# Nanobody substitutions against a metallopeptidase family protein

The target is a metallopeptidase family protein from the Bacteroidota/Chlorobiota group.

Target sequence: MAQQRGHIELTRDAFEEIAQDAYDALPDDFHDTIDNVYIVVEDYPSEETQKKMRVSREGLLGLYEGVPLTQRGTWYGSTPVLPDRITLYQKNIEAVCRDEDELELRIMEVLFHELGHYFGMDEKQVRAAMKKFM

Starting nanobody, numbered sequentially along the chain: QVQLVESGGGLVQAGGSLRLSCAASGFTISTYDSYWYRQAPGKEREWVAAIYVSGDVTRYADSVKGRFTISRDNAKNTVYLQMNSLKPEDTAVYYCNVVGTSPGGLYVAYWGQGTQVTVSA

Structure prediction before any mutation:
């Protein structure tokens, strides 16, 4: 029996199922454009990531790594661009959620935010898109 | 450097009031969703209240509705929890938490270290 907590704690597999549901729930426009984005789940950001991004272990919920769509046309003659990736930090997201419904909603917010970087959106544009959809 | 500092806790008799403060430095608190959580001895941490970026949207746990009010003072970069009609079961460490976008574009959560509230019978 799982221990009672003030926030949700799931197995990696259960978390990934909810993350897939959250991803599938995103607007079709996102899916049509982002088929080459890879989603990874980790417990916490690595020490290297913490240092690079100047965040605490507990402070980062998601991270986009890649070349924004608006910049890709300028990379002639470069090495092939690796697939973009979005990392979800499971323990940090769970820490701010009470149940599975809130977890799915929070994951959708993280994905919306990180995908904004893929589209080259600023924070105002990301917030507007989230407000329209949600 | 980013910091959240809670203050305003203490010992109070049942029926009394306290106002907790969560002062933010290194970022603008009004662009973050803000939350209060609490953790009583021997119990799991529980959510208490939220105030969202819109500033007009607040939510409360059923156990505190009508007694507690969350608010934000943008000029002081501070979120408050006004706690009225306090009960012994409100005894807990109260934590401030914010979630939003850092100036560097990262999606982050910041947590305070907590302030103790003790309500005597």
């Amino acid at each position: 029996m799982a221990q009672q907590r003030g926030h949700i704690e799931l197995t990696r597999d259960a978390f990934e199922e909810i993350a897939q549901d959250a991803y599938d729930a995103l607007p079709d426009d996102f899916h049509d454009t982002i088929d080459n984005v890879y989603i990874v789940v980790e417990d916490y950001p690595s020490e290297e990531t913490q240092k690079k991004m100047r965040v605490s272990r507990e402070g980062l919920l998601g991270l986009y790594e890649g070349v924004p769509l608006t910049q890709r046309g300028t990379w002639y003659g470069s090495t092939p661009v690796l697939p973009d990736r979005i990392t979800l930090y499971q323990k940090n997201i769970e820490a701010v959620c009470r149940d599975e419904d809130e977890l799915e909603l929070r994951i959708m917010e993280v994905l919306f935010h990180e995908l904004g970087h893929y589209f080259g959106m600023d924070e105002k544009q990301v917030r507007a898109a989230m407000k329209k959809f949600m | 450097q980013v910091q959240l500092v809670e203050s305003g806790g203490g010992l109070v008799q049942a029926g009394g009031s306290l106002r907790l403060s969560c002062a933010a430095s290194g970022f603008t608190i009004s662009t973050y969703d803000s939350y209060w959580y609490r953790q009583a001895p021997g119990k799991e941490r529980e959510w208490v209240a939220a105030i969202y970026v819109s500033g007009d949207v607040t939510r409360y746990a059923d156990s505190v509705k009508g007694r507690f009010t969350i608010s934000r003072d943008n000029a002081k970069n501070t979120v408050y929890l006004q706690m009225n009609s306090l009960k012994p079961e409100d005894t807990a460490v109260y934590y401030c938490n914010v979630v939003g976008t850092s100036p560097g574009g990262l999606y982050v959560a910041y947590w305070g270290q907590g302030t103790q509230v003790t309500v005597s019978a």

All structures and binding effects here are computed rather than measured, and may be mistaken.

## The CDR3 loop

Q: What does p.Thr101Val do in the binder's CDR3?

A: The variant is expected to be a much stronger binder. Valine gives up threonine's hydrogen bonds to target His113 and Glu123 but still rests against both, and binder Tyr107 gains packing against target Glu109. The two side chains are similar in shape, so the site seems to prefer a nonpolar surface. This design becomes the incumbent, the best so far.

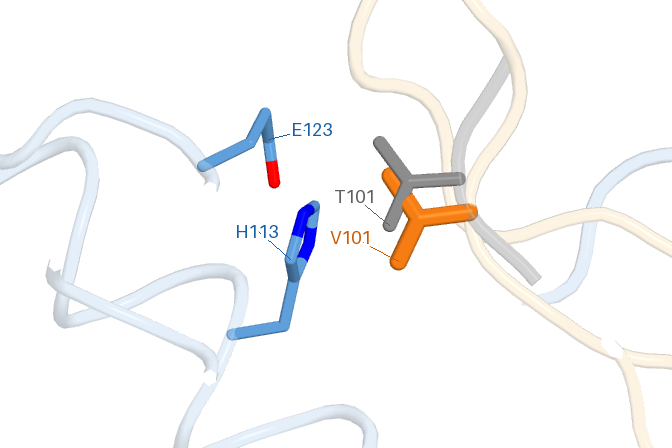
The p.Thr101Val substitution, with the old side chain in gray, the new one in orange, and target His113 and Glu123 in blue. The close-ups each come from a single predicted structure, whose polar contacts are dashed; the text follows the consensus of the predictions, so the two can differ.

Q: How does p.Ala109Gly fare, further along the loop?

A: A far weaker binder is expected, so alanine stays. Its backbone hydrogen-bonds to that of target Gly59, whereas the glycine variant cannot be placed reliably on the target. Glycine's flexibility may loosen that pairing.

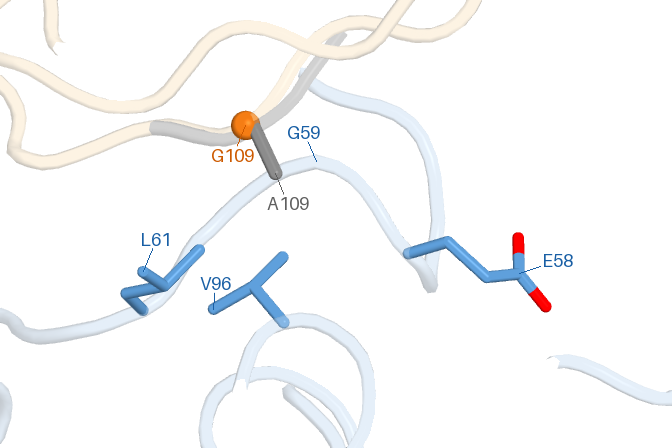
The p.Ala109Gly substitution beside target Glu58, Gly59, Leu61 and Val96.

Q: What about p.Val108Leu next door?

A: This is expected to be a much weaker binder and is set aside. Valine touches target Gly59, while leucine also reaches Val55 and Leu60. The added contacts do not explain the loss.

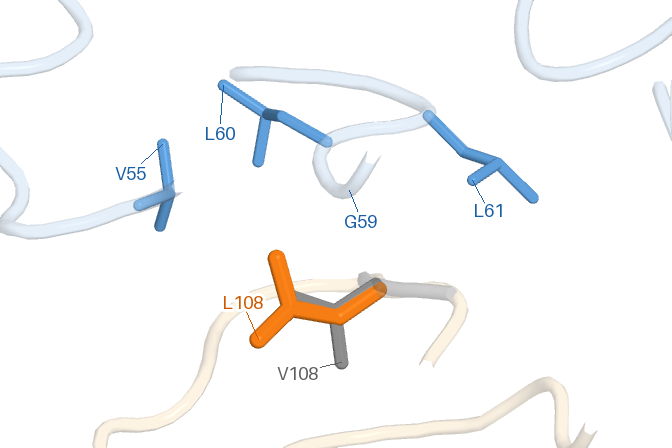
The p.Val108Leu substitution with target Val55, Gly59, Leu60 and Leu61.

Q: What follows from adding a ring with p.Ala109Tyr?

A: We expect a far weaker binder, and the incumbent stands. Alanine's backbone bond to target Gly59 gives way to an uncertain binding arrangement, perhaps because the ring crowds the paired backbones.

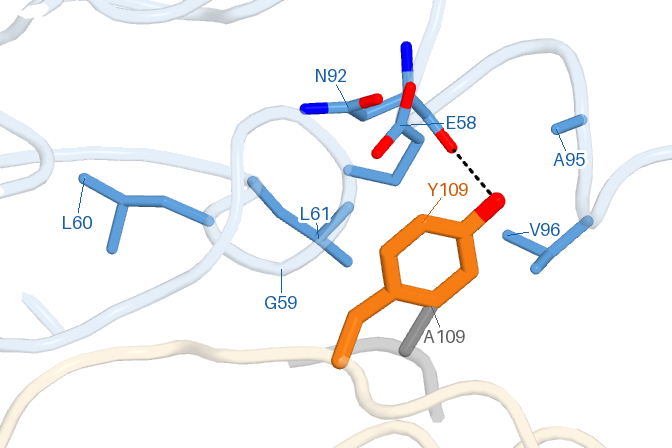
The p.Ala109Tyr substitution near target Gly59, Leu61, Asn92 and Val96.

Q: What happens when p.Tyr107Phe removes a hydroxyl from CDR3?

A: The variant is expected to be about as strong a binder as the incumbent, which keeps tyrosine. Phenylalanine loses hydrogen bonds to target Arg106 and Glu109, along with packing against Arg106. It retains the backbone bond to target Leu61 and lies against Leu61, Glu109, Val110 and His113, so the hydroxyl appears dispensable.

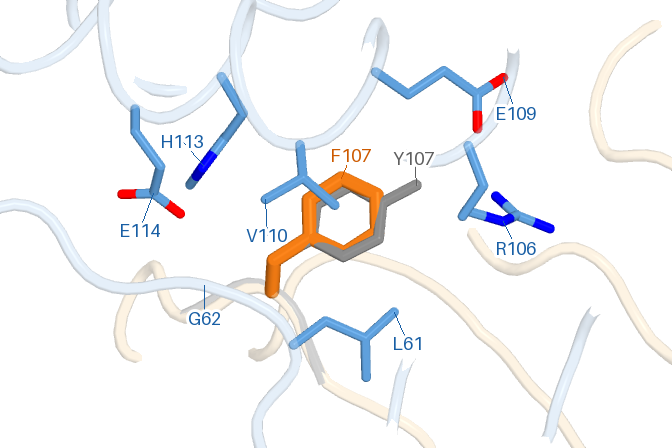
The p.Tyr107Phe substitution among target Leu61, Arg106, Glu109, Val110 and His113.

Q: And with a positive charge there, p.Tyr107Arg?

A: Arginine is expected to make a much weaker binder and is not kept. No dependable complex emerges to compare with tyrosine's many contacts. A flexible, charged chain probably replaces a ring poorly against target Leu61 and Val110, and target Arg106 may repel it.

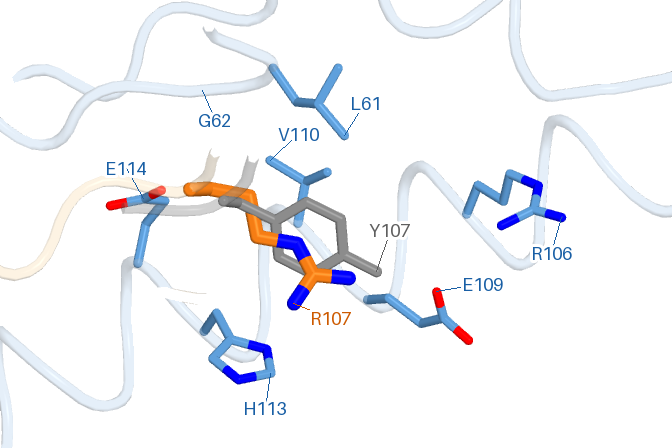
The p.Tyr107Arg substitution among target Leu61, Arg106, Glu109 and Val110.

Q: How does p.Val101Tyr compare with the incumbent?

A: It is expected to be a weaker binder, so valine remains. Both side chains touch target His113 and Glu123. Binder Tyr37 gains a hydrogen bond to the backbone of target Ala95, but binder Tyr107 loses its packing against target Glu109. The added bulk may shift the loop.

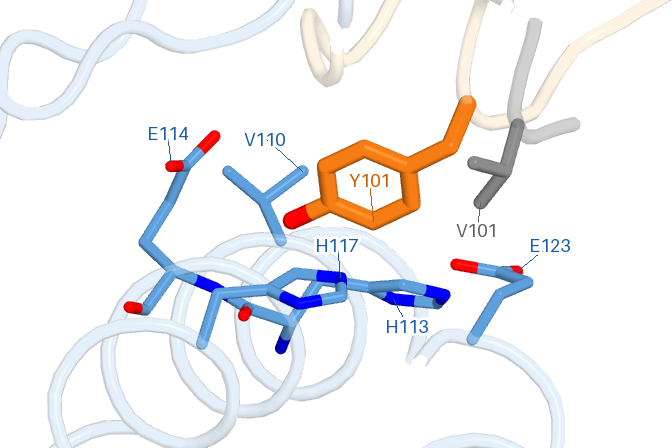
The p.Val101Tyr substitution near target His113, His117 and Glu123.

## CDR2 and the target's C-terminus

Q: What does p.Ser54Lys do in CDR2?

A: The result is expected to be a stronger binder and becomes the incumbent. Serine has no lasting contact with the target, whereas lysine hydrogen-bonds to the backbone of target Met134. Its long chain presumably carries a donor across a gap that serine cannot span.

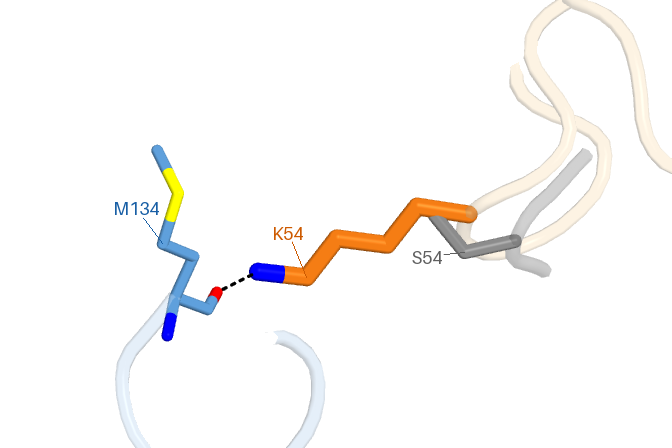
The p.Ser54Lys substitution beside target Met134.

Q: What if that position turns hydrophobic, with p.Lys54Ile?

A: A much weaker binder is expected, and lysine is retained. Isoleucine has no side-chain donor, loses the bond to target Met134 and finds no stable replacement. This supports a role for lysine's polar tip.

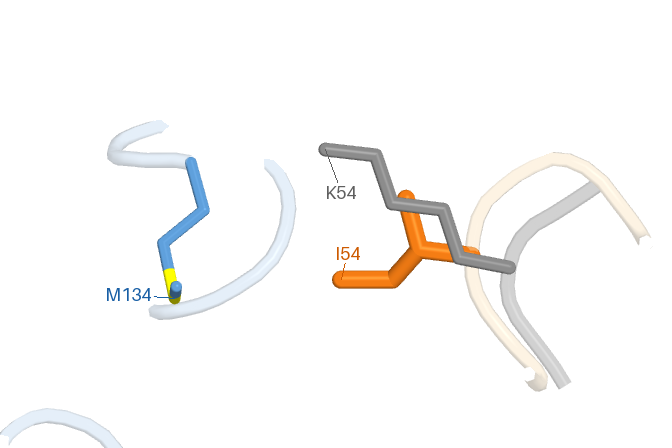
The p.Lys54Ile substitution beside target Met134.

## The valines of CDR3

Q: How does p.Val108Leu fare with binder Lys54 in place?

A: This trial yields what is expected to be a weaker binder, leaving the incumbent unchanged. Valine now only grazes target Gly59, Leu60 and Leu61. Leucine settles against target Val55 and Leu60, and binder Tyr52 gains a hydrogen bond to target Arg98. Again the contacts offer no explanation, though valine's branching may better suit an extended backbone.

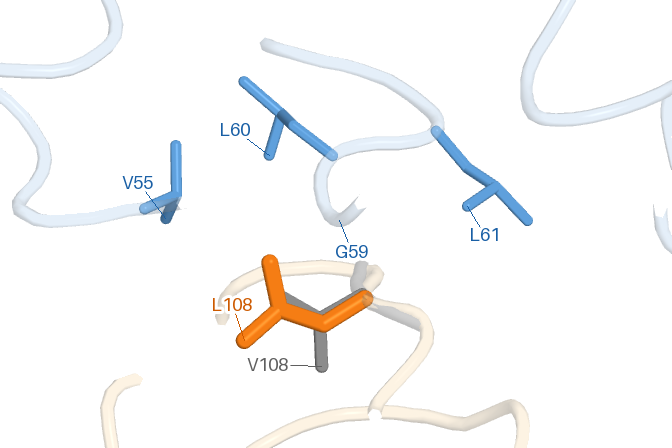
The p.Val108Leu substitution near target Val55, Gly59, Leu60 and Leu61.

Q: And p.Val101Tyr on this incumbent?

A: It is expected to be a far weaker binder and is dropped. Tyrosine keeps valine's contact with target His113, hydrogen-bonds to the backbone of target Glu109, and bonds through its own backbone to target Arg127. However, binder Tyr107 loses packing against target Glu109 and His113, which may outweigh those gains.

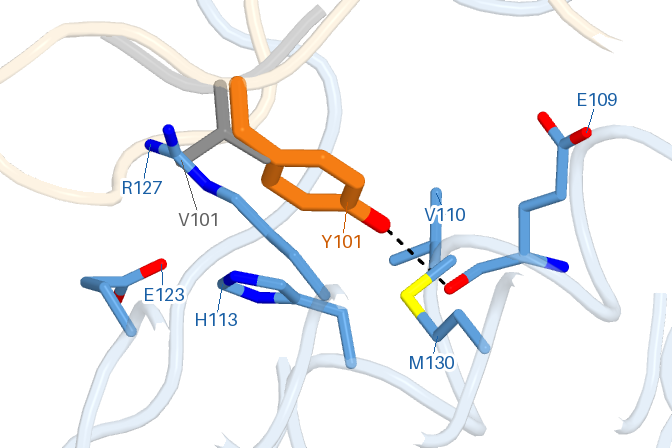
The p.Val101Tyr substitution with target Glu109, His113 and Arg127.

## CDR1 and CDR3 side chains

Q: What comes of reversing a CDR1 charge with p.Asp33Arg?

A: We expect a much weaker binder, so aspartate stays. It forms a salt bridge with target Arg106, despite lying near the similarly charged target Glu109. The arginine variant has no trustworthy placement, plausibly because attraction to Arg106 becomes repulsion.

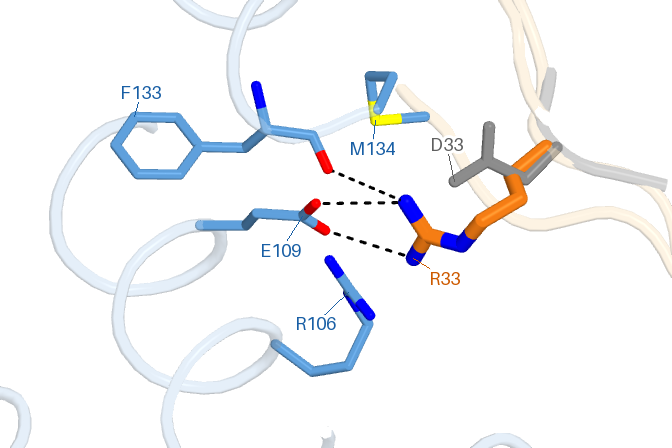
The p.Asp33Arg substitution near target Arg106 and Glu109.

Q: What does a longer nonpolar chain do in CDR3, with p.Val101Met?

A: Methionine is expected to give a far weaker binder and is not adopted. It extends valine's contact with target His113 to Val126, Arg127 and Met130, and its backbone bonds to Arg127. Binder Lys54 also gains packing against target Met134. These gains leave the result unexplained, but together with the tyrosine trials it suggests a size limit.

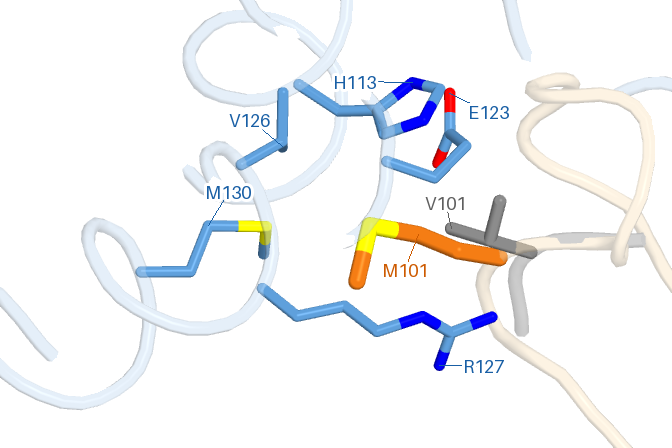
The p.Val101Met substitution with target His113, Val126, Arg127 and Met130.

Q: How does CDR3 respond to p.Ala109Lys?

A: A much weaker binder is expected, and the incumbent holds. Where alanine pairs with the backbone of target Gly59, lysine leaves the complex too uncertain to interpret. Considering glycine and tyrosine too, this position seems to need both small size and backbone restraint.

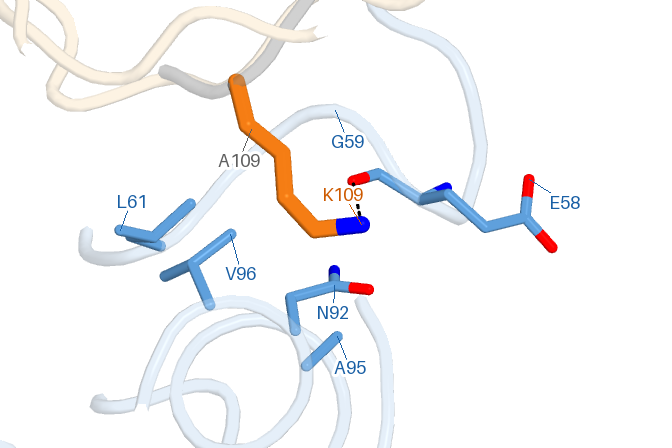
The p.Ala109Lys substitution near target Glu58, Gly59, Asn92 and Val96.

Q: What is the effect of p.Tyr35Ser in CDR1?

A: The variant is expected to be a stronger binder and takes over as the incumbent. Tyrosine hydrogen-bonds to target Arg106, while serine makes no persistent target contact. A lost bond does not explain the gain, although removing the ring might give neighbouring side chains room to settle.

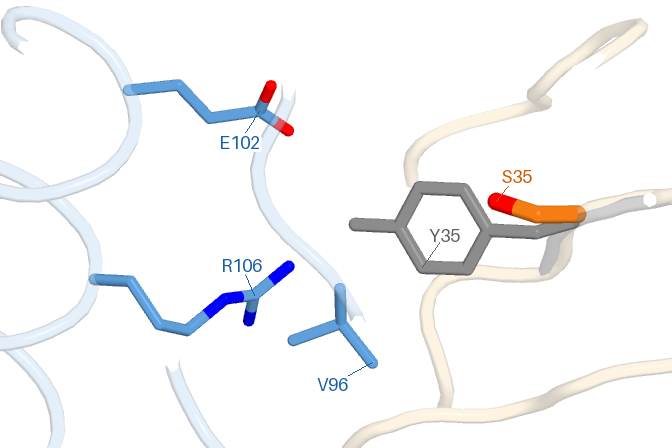
The p.Tyr35Ser substitution near target Val96, Glu102 and Arg106.

## The whole interface

The best design carries p.Tyr35Ser, p.Ser54Lys and p.Thr101Val, and is expected to be a much stronger binder than the starting nanobody. Its interface is modelled with confidence.

Final sequence: QVQLVESGGGLVQAGGSLRLSCAASGFTISTYDSSWYRQAPGKEREWVAAIYVKGDVTRYADSVKGRFTISRDNAKNTVYLQMNSLKPEDTAVYYCNVVGVSPGGLYVAYWGQGTQVTVSA

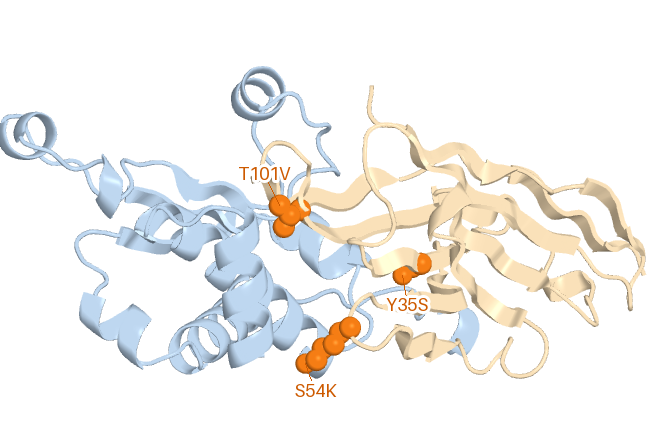
The final complex, with the target in pale blue, the binder in pale orange, and side chains that differ from the start as orange spheres.

The predictions favor an interface carried by CDR3, with the backbones of binder Tyr107 and Ala109 paired to target Leu61 and Gly59. Binder Val99 and Leu106 add packing, and binder Gly105 bonds to target His113 and His117, though no trial tests these three positions.

On the binder, the preferred side chains are an aromatic ring at 107, compact valines at 101 and 108, and alanine at 109. Outside CDR3, the predictions favor aspartate at 33 facing target Arg106, lysine at 54 reaching target Met134, and serine over tyrosine at 35. They argue against arginine at binder positions 33 and 107, isoleucine at 54, glycine at 109, and extra bulk at 101, 108 or 109, even where it adds contacts.